# A nanobody against a bacterial NYN domain-containing protein

Target, an NYN domain-containing protein from Bacteria candidate phyla: MKPFRKTKNTNIYAFIDSQNLNMGTQKMGWKMDWRRFRQMLRDKYGVTKAYMFIGHMPEYEDLYNYMHELGFLVVLKPTLETAKQKDPKEAGSKDQPGPAPKGNVDADLVLWVMKEMPNYQKAIVVSGDGDFYGLYEHLVERGKLLHIMAPNWQYSSLLKPFDKYIVRLDQMRRDLAYHDRKNRSKK

Starting nanobody, numbered sequentially along the chain: QVQLQESGGGLVQAGDSLRLSCAASGRTSGIKIMGWFRQAPGKEREFVAASISGPIYADSVKGRFTISRNNAKNTVYLQMNSLKPEDTAVYYCVADSPYPIFSNFTESTFDYWGQGTQVTVSS

Folding the sequences together gives this model.
Amino acid sequence: MKPFRKTKNTNIYAFIDSQNLNMGTQKMGWKMDWRRFRQMLRDKYGVTKAYMFIGHMPEYEDLYNYMHELGFLVVLKPTLETAKQKDPKEAGSKDQPGPAPKGNVDADLVLWVMKEMPNYQKAIVVSGDGDFYGLYEHLVERGKLLHIMAPNWQYSSLLKPFDKYIVRLDQMRRDLAYHDRKNRSKK
Amino acid sequence: QVQLQESGGGLVQAGDSLRLSCAASGRTSGIKIMGWFRQAPGKEREFVAASISGPIYADSVKGRFTISRNNAKNTVYLQMNSLKPEDTAVYYCVADSPYPIFSNFTESTFDYWGQGTQVTVSS
Repeated sequence: MKPFRKTKNTNIYAFIDSQNLNMGTQKMGWKMDWRRFRQMLRDKYGVTKAYMFIGHMPEYEDLYNYMHELGFLVVLKPTLETAKQKDPKEAGSKDQPGPAPKGNVDADLVLWVMKEMPNYQKAIVVSGDGDFYGLYEHLVERGKLLHIMAPNWQYSSLLKPFDKYIVRLDQMRRDLAYHDRKNRSKK
Repeated sequence: QVQLQESGGGLVQAGDSLRLSCAASGRTSGIKIMGWFRQAPGKEREFVAASISGPIYADSVKGRFTISRNNAKNTVYLQMNSLKPEDTAVYYCVADSPYPIFSNFTESTFDYWGQGTQVTVSS
């Protein structure tokens, strides 16, 4: 039997908070195989564009190129240089802003979900964070929320109104985990 | 599947320099990151430096240590300048196949570990 096909003209886009996903799998003791994740989004959910939101650090250029090779559209948020510019002894200066909390990836994710709305029929958001509550309300109101993919069972209680949209990625761990052969024989 | 062998440790005086090397063998083609941890007596292992596209350093070694990598030889180097007694530790080479998406490196970041090489800095 052929794989399930979406109706014609159904574009499903995924918007991925990469830090939240990565931390959520590590908290549970596993690492995402990013190739398998991209394939699963395409094969199981019909995702045609997968946006990955990451803070830009020059030391990670090979990572961004790799994600692009796998089929992610990488959206890089410039990081503030305040952490590099600040001596810890100077961090208390009243004339300088403190380090940026985390580069504002949440705002860019919301922006792109809204900007791309004419181009997709349904959206998947990959995050367990409750900070996207208002975005989810908006997408539900417009009939455009397909799933919220949470990394694990400890997703924010603010997401309870959206339970019917929740997909837990930890329940797919066997298929999505990076499998390093060195650990098979010992544990 | 990947073996890491450190070399270059030893006893030096404060202010001296020392260069550590680590050669990877086995299935090395998938290694995306190599680096160094260290463990001082009675302390937990702590991150020192890593090489991905560019170098990343712990704050305690910035400006004194330089990490470099020869991908053709699957070898990473740690040039340690202006050594202090506080740098005394066993230095472990580390490597990983998946690209990390981490703001901080911990012991769980790296799947492959060398046996360690002792660096002792006398005052």

Every structure and outcome here is a computed prediction, and none has been confirmed by experiment.

## CDR3 and CDR2 around the target's Tyr60

The first candidate carries Phe102→Asp in the binder's CDR3. The starting nanobody has no reliable pose, so Phe102 has no assignable partners. In the prediction, the mutation seems to help binding, and this candidate becomes the working design. Asp102 lies against the target's Gln19 and hydrogen-bonds to it, while its backbone bonds to Tyr60. A small polar group plausibly suits the glutamine's amide better than a phenyl ring does.

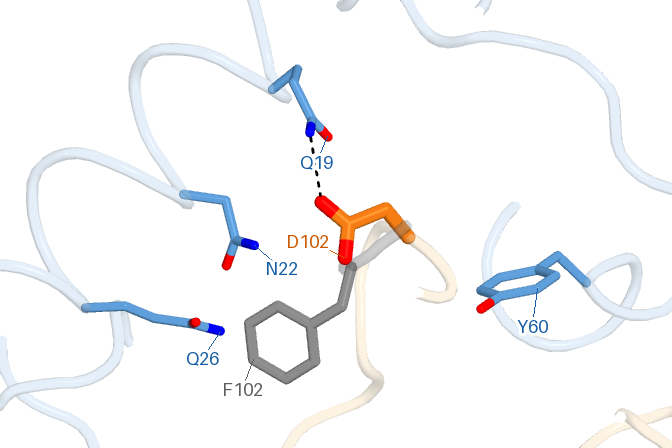
Phe102→Asp near Gln19, Asn22, Gln26 and Tyr60, with the old side chain gray, the new one orange and target residues blue. Only one of the repeated predictions is pictured each time, with dashes for its possible hydrogen bonds; the discussion ignores those that don't recur across predictions.

Next come Ile52→Val in CDR2 and Ser103→Pro in CDR3. Ile52 rests on the target's Glu59 and Tyr60, and Ser103 makes a backbone hydrogen bond to Tyr60. The predicted advantage goes to the working design. Val52 reaches only Tyr60, Pro103 trades the backbone bond for contact with the target's Met57, and binder Ser53 loses a hydrogen bond to Asp62. The shorter valine may weaken CDR2's grip, but the mutations are not tested separately.

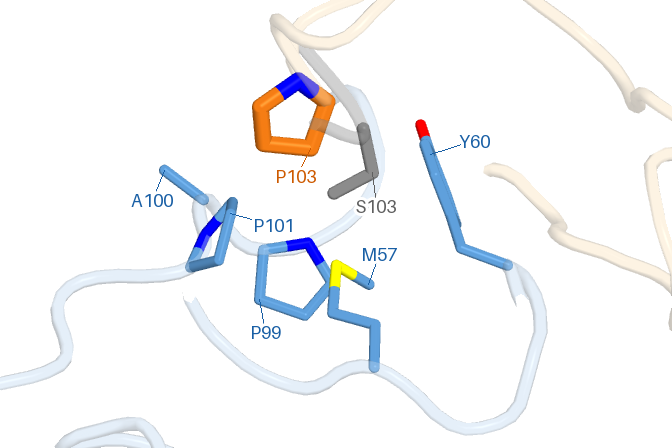
Ser103→Pro near the target's Met57, Tyr60, Pro99, Ala100 and Pro101, with the old binder laid onto the new pose.

## CDR3 along the target's helices and Lys31

Tyr99→Val and Pro100→Met alter neighboring CDR3 positions. Tyr99 lies across the target's Asp62, Leu63 and Tyr66, while Pro100 grazes Tyr60 and Leu63. The pair greatly reduces predicted affinity and is dropped. No dependable pose remains. Valine probably cannot cover the helical surface that a tyrosine ring spans, though losing proline's rigidity could also contribute.

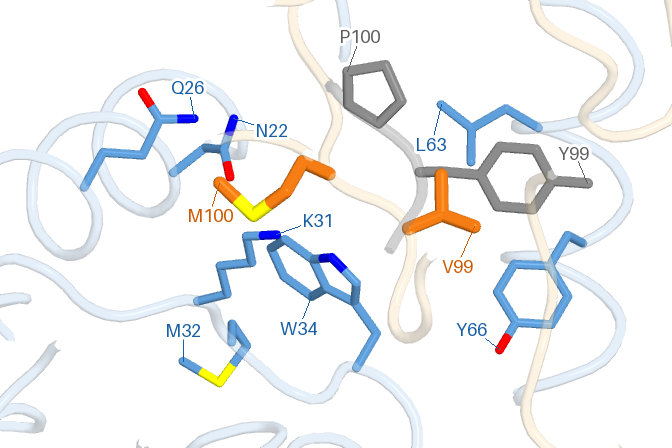
Tyr99→Val and Pro100→Met, with target residues including Trp34, Leu63 and Tyr66.

Phe110→Leu and Asp111→Tyr sit at the end of CDR3, where Phe110 brushes the target's Lys31 and Asp111 forms a salt bridge with it. If both were made, predicted binding would be severely compromised, so neither is kept. The variant cannot be placed with confidence. Tyrosine has no negative charge to offer the lysine, a plausible cost, but the leucine may share the blame.

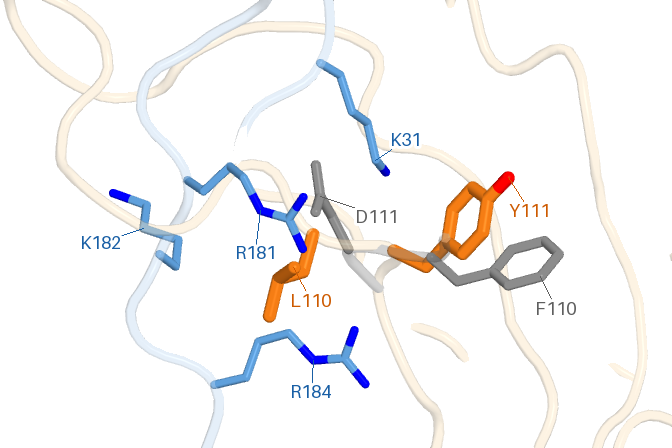
Phe110→Leu and Asp111→Tyr, laid onto the earlier pose near the target's Lys31, Arg181, Lys182 and Arg184.

Another candidate combines Tyr99→Lys with Asp102→Leu, replacing the ring on the target's Asp62, Leu63 and Tyr66 and the polar partner of Gln19. There is reason to expect much weaker binding, and the working design stands. The modelled complex becomes uncertain. Lysine lacks a flat aromatic face and leucine's side chain cannot hydrogen-bond, so either might be responsible.

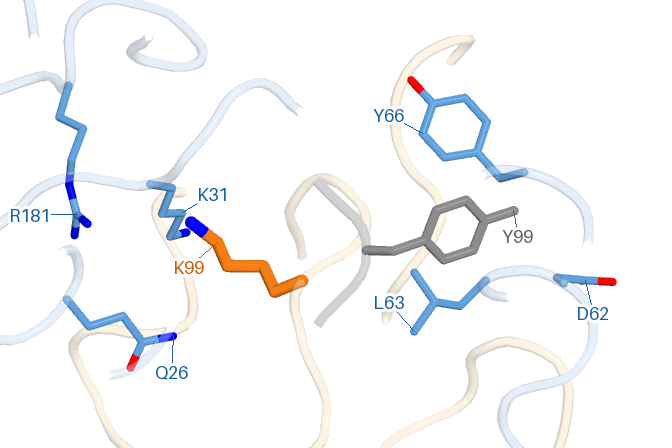
Tyr99→Lys, laid onto the earlier pose near target residues including Asp62, Leu63 and Tyr66.

Tyr99→Asp revisits the same helical contact, together with Asp111→Glu at the salt bridge to the target's Lys31. Computationally, this pair seems to hurt binding badly and is discarded. Again there is no trustworthy pose. Glutamate retains the charge at 111, whereas aspartate at 99 removes the ring and could repel the target's Asp62. Tyr99 is the common loss in several candidates, which suggests it matters, although none isolates it.

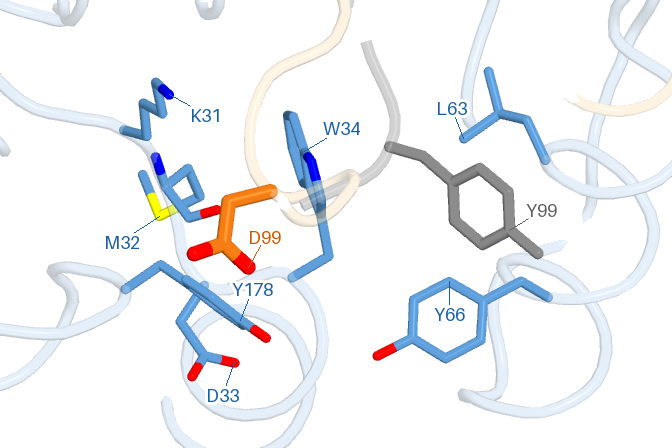
Tyr99→Asp, laid onto the earlier pose near target residues including Trp34, Leu63 and Tyr66.

Ile101→Gly removes a CDR3 side chain nestled among the target's Ser18, Asn22, Trp34 and Ile54. The working design holds a large predicted advantage and stays. The variant has no settled position on the target. This single mutation implicates position 101 directly: isoleucine probably fills a partly hydrophobic pocket that glycine leaves empty.

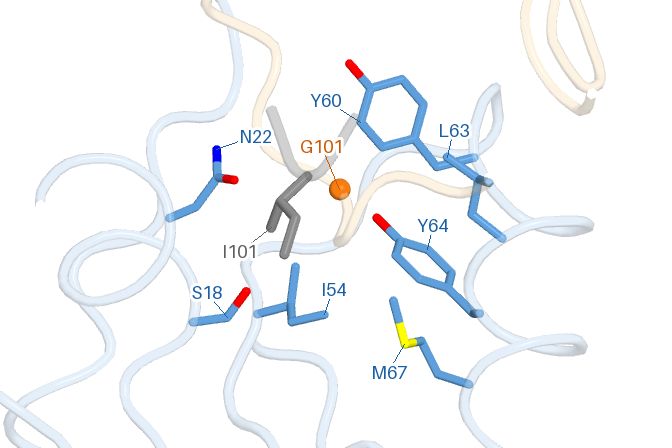
Ile101→Gly, with target residues including Ser18, Asn22, Ile54 and Leu63.

Pro100→Ala and Asp102→Gly flank that isoleucine. Pro100 lightly contacts the target's Tyr60 and Leu63, and Asp102 bonds to Gln19 and, through its backbone, to Tyr60. Together the mutations sharply reduce predicted affinity and are set aside. No reliable pose emerges. Both give the backbone more freedom, which might keep the loop from holding Ile101 in place.

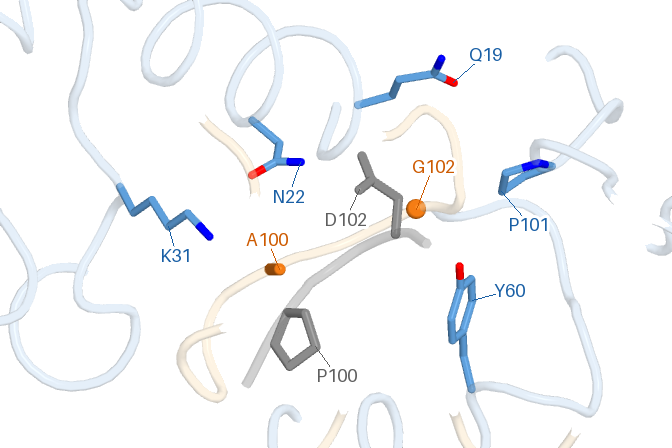
Pro100→Ala and Asp102→Gly near the target's Gln19, Asn22 and Tyr60.

## CDR2 beside Glu59, and positions outside the contact surface

Gly54→His changes a CDR2 residue whose backbone hydrogen-bonds to the backbone of the target's Glu59. If it were made, modelled binding would be badly compromised, so glycine stays. The pose is no longer well defined. Histidine may sit awkwardly against this target loop, but the contacts do not establish why.

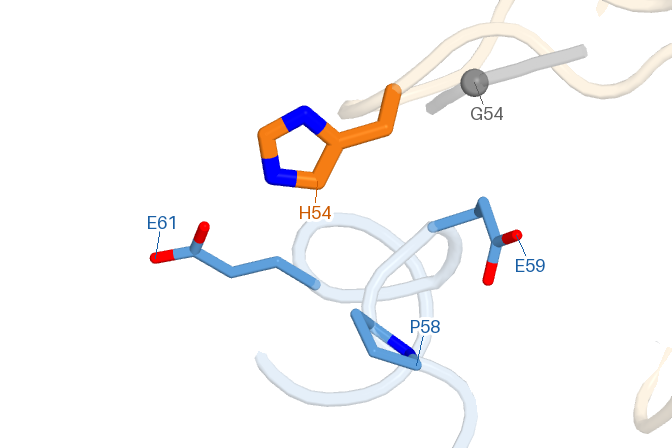
Gly54→His beside the target's Pro58, Glu59 and Glu61.

Gly30→Asn in CDR1 and Glu107→Tyr in CDR3 replace residues with no consistent target contact. There is reason to expect far weaker binding, and neither is carried forward. Confidence in the pose disappears, which direct contacts do not explain. An indirect effect on loop shape is possible.

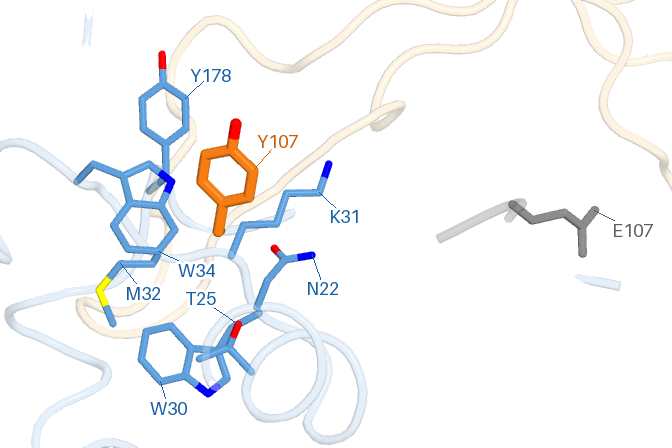
Glu107→Tyr, laid onto the earlier pose near target residues including Trp30, Lys31 and Trp34.

Ser53→Tyr and Gly54→Leu both fall in CDR2. Each original residue bonds backbone to backbone with the target's Glu59. Ser53 also hydrogen-bonds to the backbones of Glu59, Glu61 and Asp62 and to Asp62's side chain, while resting against Tyr60 and Asp62. The pair seems to hurt predicted binding greatly and is rejected. It yields no credible pose. Tyrosine is probably too large for serine's close polar network, though this candidate cannot separate its effect from leucine's.

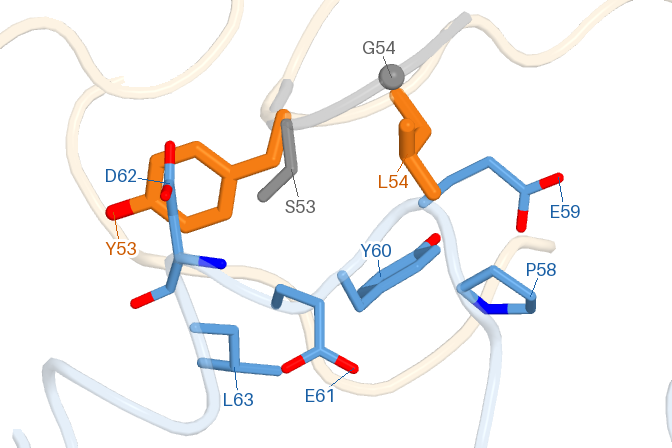
Ser53→Tyr and Gly54→Leu, laid onto the earlier pose along the target's Pro58 to Leu63.

## CDR3 between Tyr178 and Tyr60

The following candidate joins Pro98→Val with Ser103→Pro. In CDR3, Pro98 sits against the target's Tyr178, and Ser103 supplies a backbone hydrogen bond to Tyr60. The predicted advantage goes to the variant by a wide margin, making it the working design, with Asp102 retained.

The pose shifts. Val98 contacts both Lys31 and Tyr178 on the target, while Pro103 only skims Tyr60. Binder Ser53 no longer rests on Tyr60, and Asp102 loses its backbone bond to that residue. Valine may fit well between lysine's hydrocarbon stem and the aromatic ring, and moving a proline may reshape the loop. Because Pro103 also appeared in a less favorable candidate with Val52, it is tempting to credit Val98, but neither mutation is tested alone.

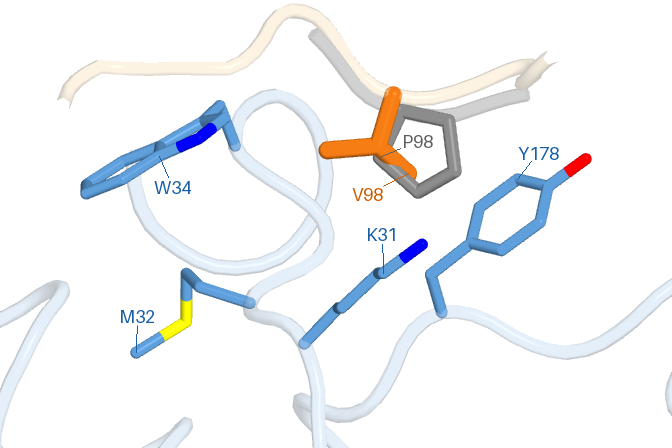
Pro98→Val beside the target's Lys31, Met32, Trp34 and Tyr178.

Asp102→Ser replaces the residue that still touches and hydrogen-bonds to the target's Gln19. The mutation is roughly neutral for predicted affinity, and aspartate stays. Ser102 gives up Gln19 but makes a backbone hydrogen bond to Tyr60. In this background, then, neither the negative charge nor the Gln19 bond appears essential, and a small polar residue may be enough.

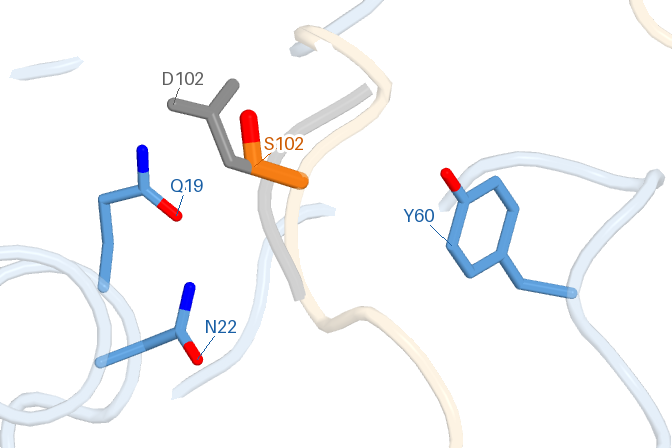
Asp102→Ser near the target's Gln19, Asn22 and Tyr60.

Asn104→Asp and Phe105→Leu lie further along CDR3. Asn104 has no lasting target contact, and Phe105 just brushes the target's Tyr60. If both were made, predicted binding would be improved, and both enter the working design.

Asp104 still has no regular partner, and Leu105 remains a glancing contact. The differences appear elsewhere: Arg27 in CDR1 gains a salt bridge to the target's Asp180, Pro100 settles onto Tyr60, and Asp102 regains its backbone bond to Tyr60 while ceasing to lie against Gln19. The benefit is probably indirect, through a slight reseating of the binder, and cannot be assigned to either mutation.

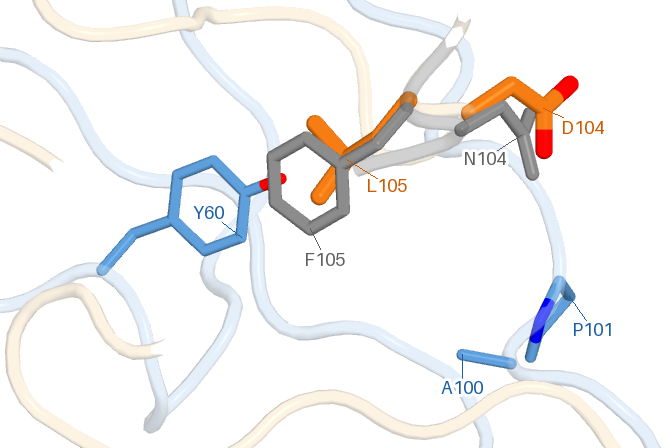
Asn104→Asp and Phe105→Leu near the target's Tyr60, Ala100 and Pro101.

## The Glu59 loop and the pocket at Trp34

Gly54→Leu now appears alone, at the CDR2 position whose backbone pairs with the target's Glu59. There is reason to expect binding that is neither stronger nor weaker, so glycine is retained. Leu54 preserves the backbone bond and adds contact with the target's Pro58 and Glu59, but the distant salt bridge between binder Arg27 and Asp180 is lost, perhaps offsetting the gain. Position 54 can therefore accommodate a side chain. That points toward Tyr53 as the problem in the earlier pair, although the background has since changed.

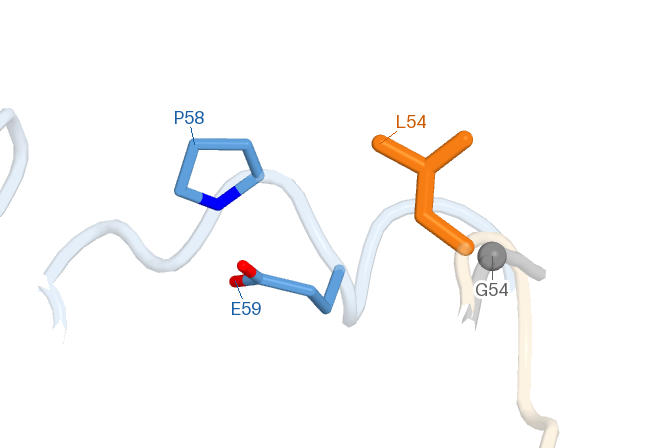
Gly54→Leu beside the target's Pro58 and Glu59, with the old binder laid onto the new pose.

Ile101→Ser alters the CDR3 residue now seated among the target's Ser18, Asn22, Trp34 and Leu63. In the prediction it seems to hurt binding severely, and isoleucine stays. Ser101 makes only faint contact with those residues and Ile54, and binder Arg27 loses its bridge to Asp180. As with glycine, the likely explanation is too little hydrophobic bulk to fill the pocket.

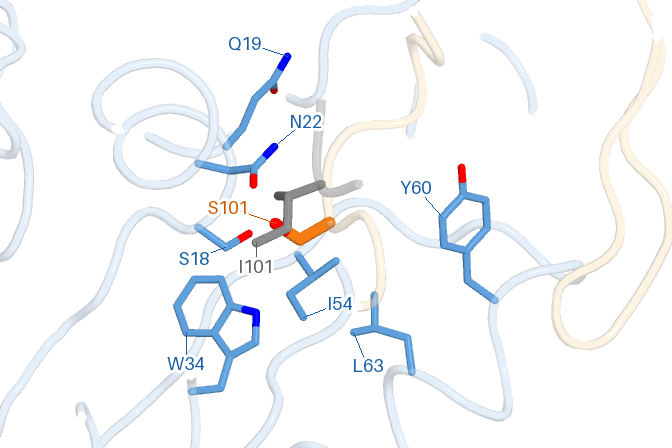
Ile101→Ser among target residues including Ser18, Asn22, Trp34, Ile54 and Leu63.

## The interface as a whole

The best design carries Pro98→Val, Phe102→Asp, Ser103→Pro, Asn104→Asp and Phe105→Leu. It has a confidently modelled interface and is predicted to bind far better than the starting nanobody.

Its sequence: QVQLQESGGGLVQAGDSLRLSCAASGRTSGIKIMGWFRQAPGKEREFVAASISGPIYADSVKGRFTISRNNAKNTVYLQMNSLKPEDTAVYYCVADSVYPIDPDLTESTFDYWGQGTQVTVSS

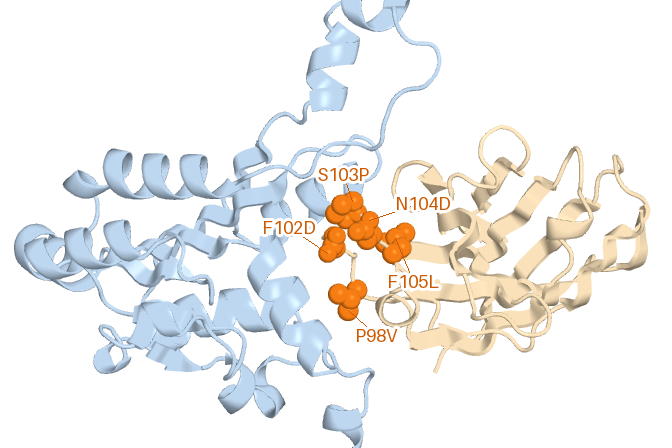
The whole final complex, with the target pale blue, the binder pale orange and side chains that differ from the start as orange spheres.

The predictions favor a binder whose CDR3 covers the target's helices with substantial side chains. The clearest requirement is hydrophobic bulk at 101, where isoleucine fills the pocket by Trp34 and Leu63. Paired mutations also support tyrosine at 99, across Asp62, Leu63 and Tyr66, and a small polar residue suits 102. The favored loop has Val98 against the target's Lys31 and Tyr178, Pro100 on Tyr60, Pro103 on Met57, and Asp104 and Leu105 beyond them, though their individual contributions are unresolved.

Around this core, the modelled interface relies on polar partners. Binder Asp96 and Asp111 form salt bridges with the target's Lys31, which also bonds to the backbones of Ser108 and Thr109, while binder Arg27 pairs with Asp180. In CDR2, Ile52 and Ile56 rest on the target's Tyr60, and small, polar Ser53 hydrogen-bonds along the stretch from Glu59 to Asp62. Position 54 keeps its backbone bond as either glycine or leucine.

The predictions argue most directly against shrinking Ile101 or putting histidine at 54. With less certainty, they discourage losing the ring at 99, the charge at 111 or the compactness of Ser53, and loosening the loop around 101. They also favor care at positions that make no steady contact, since mutations there can still disrupt the modelled complex.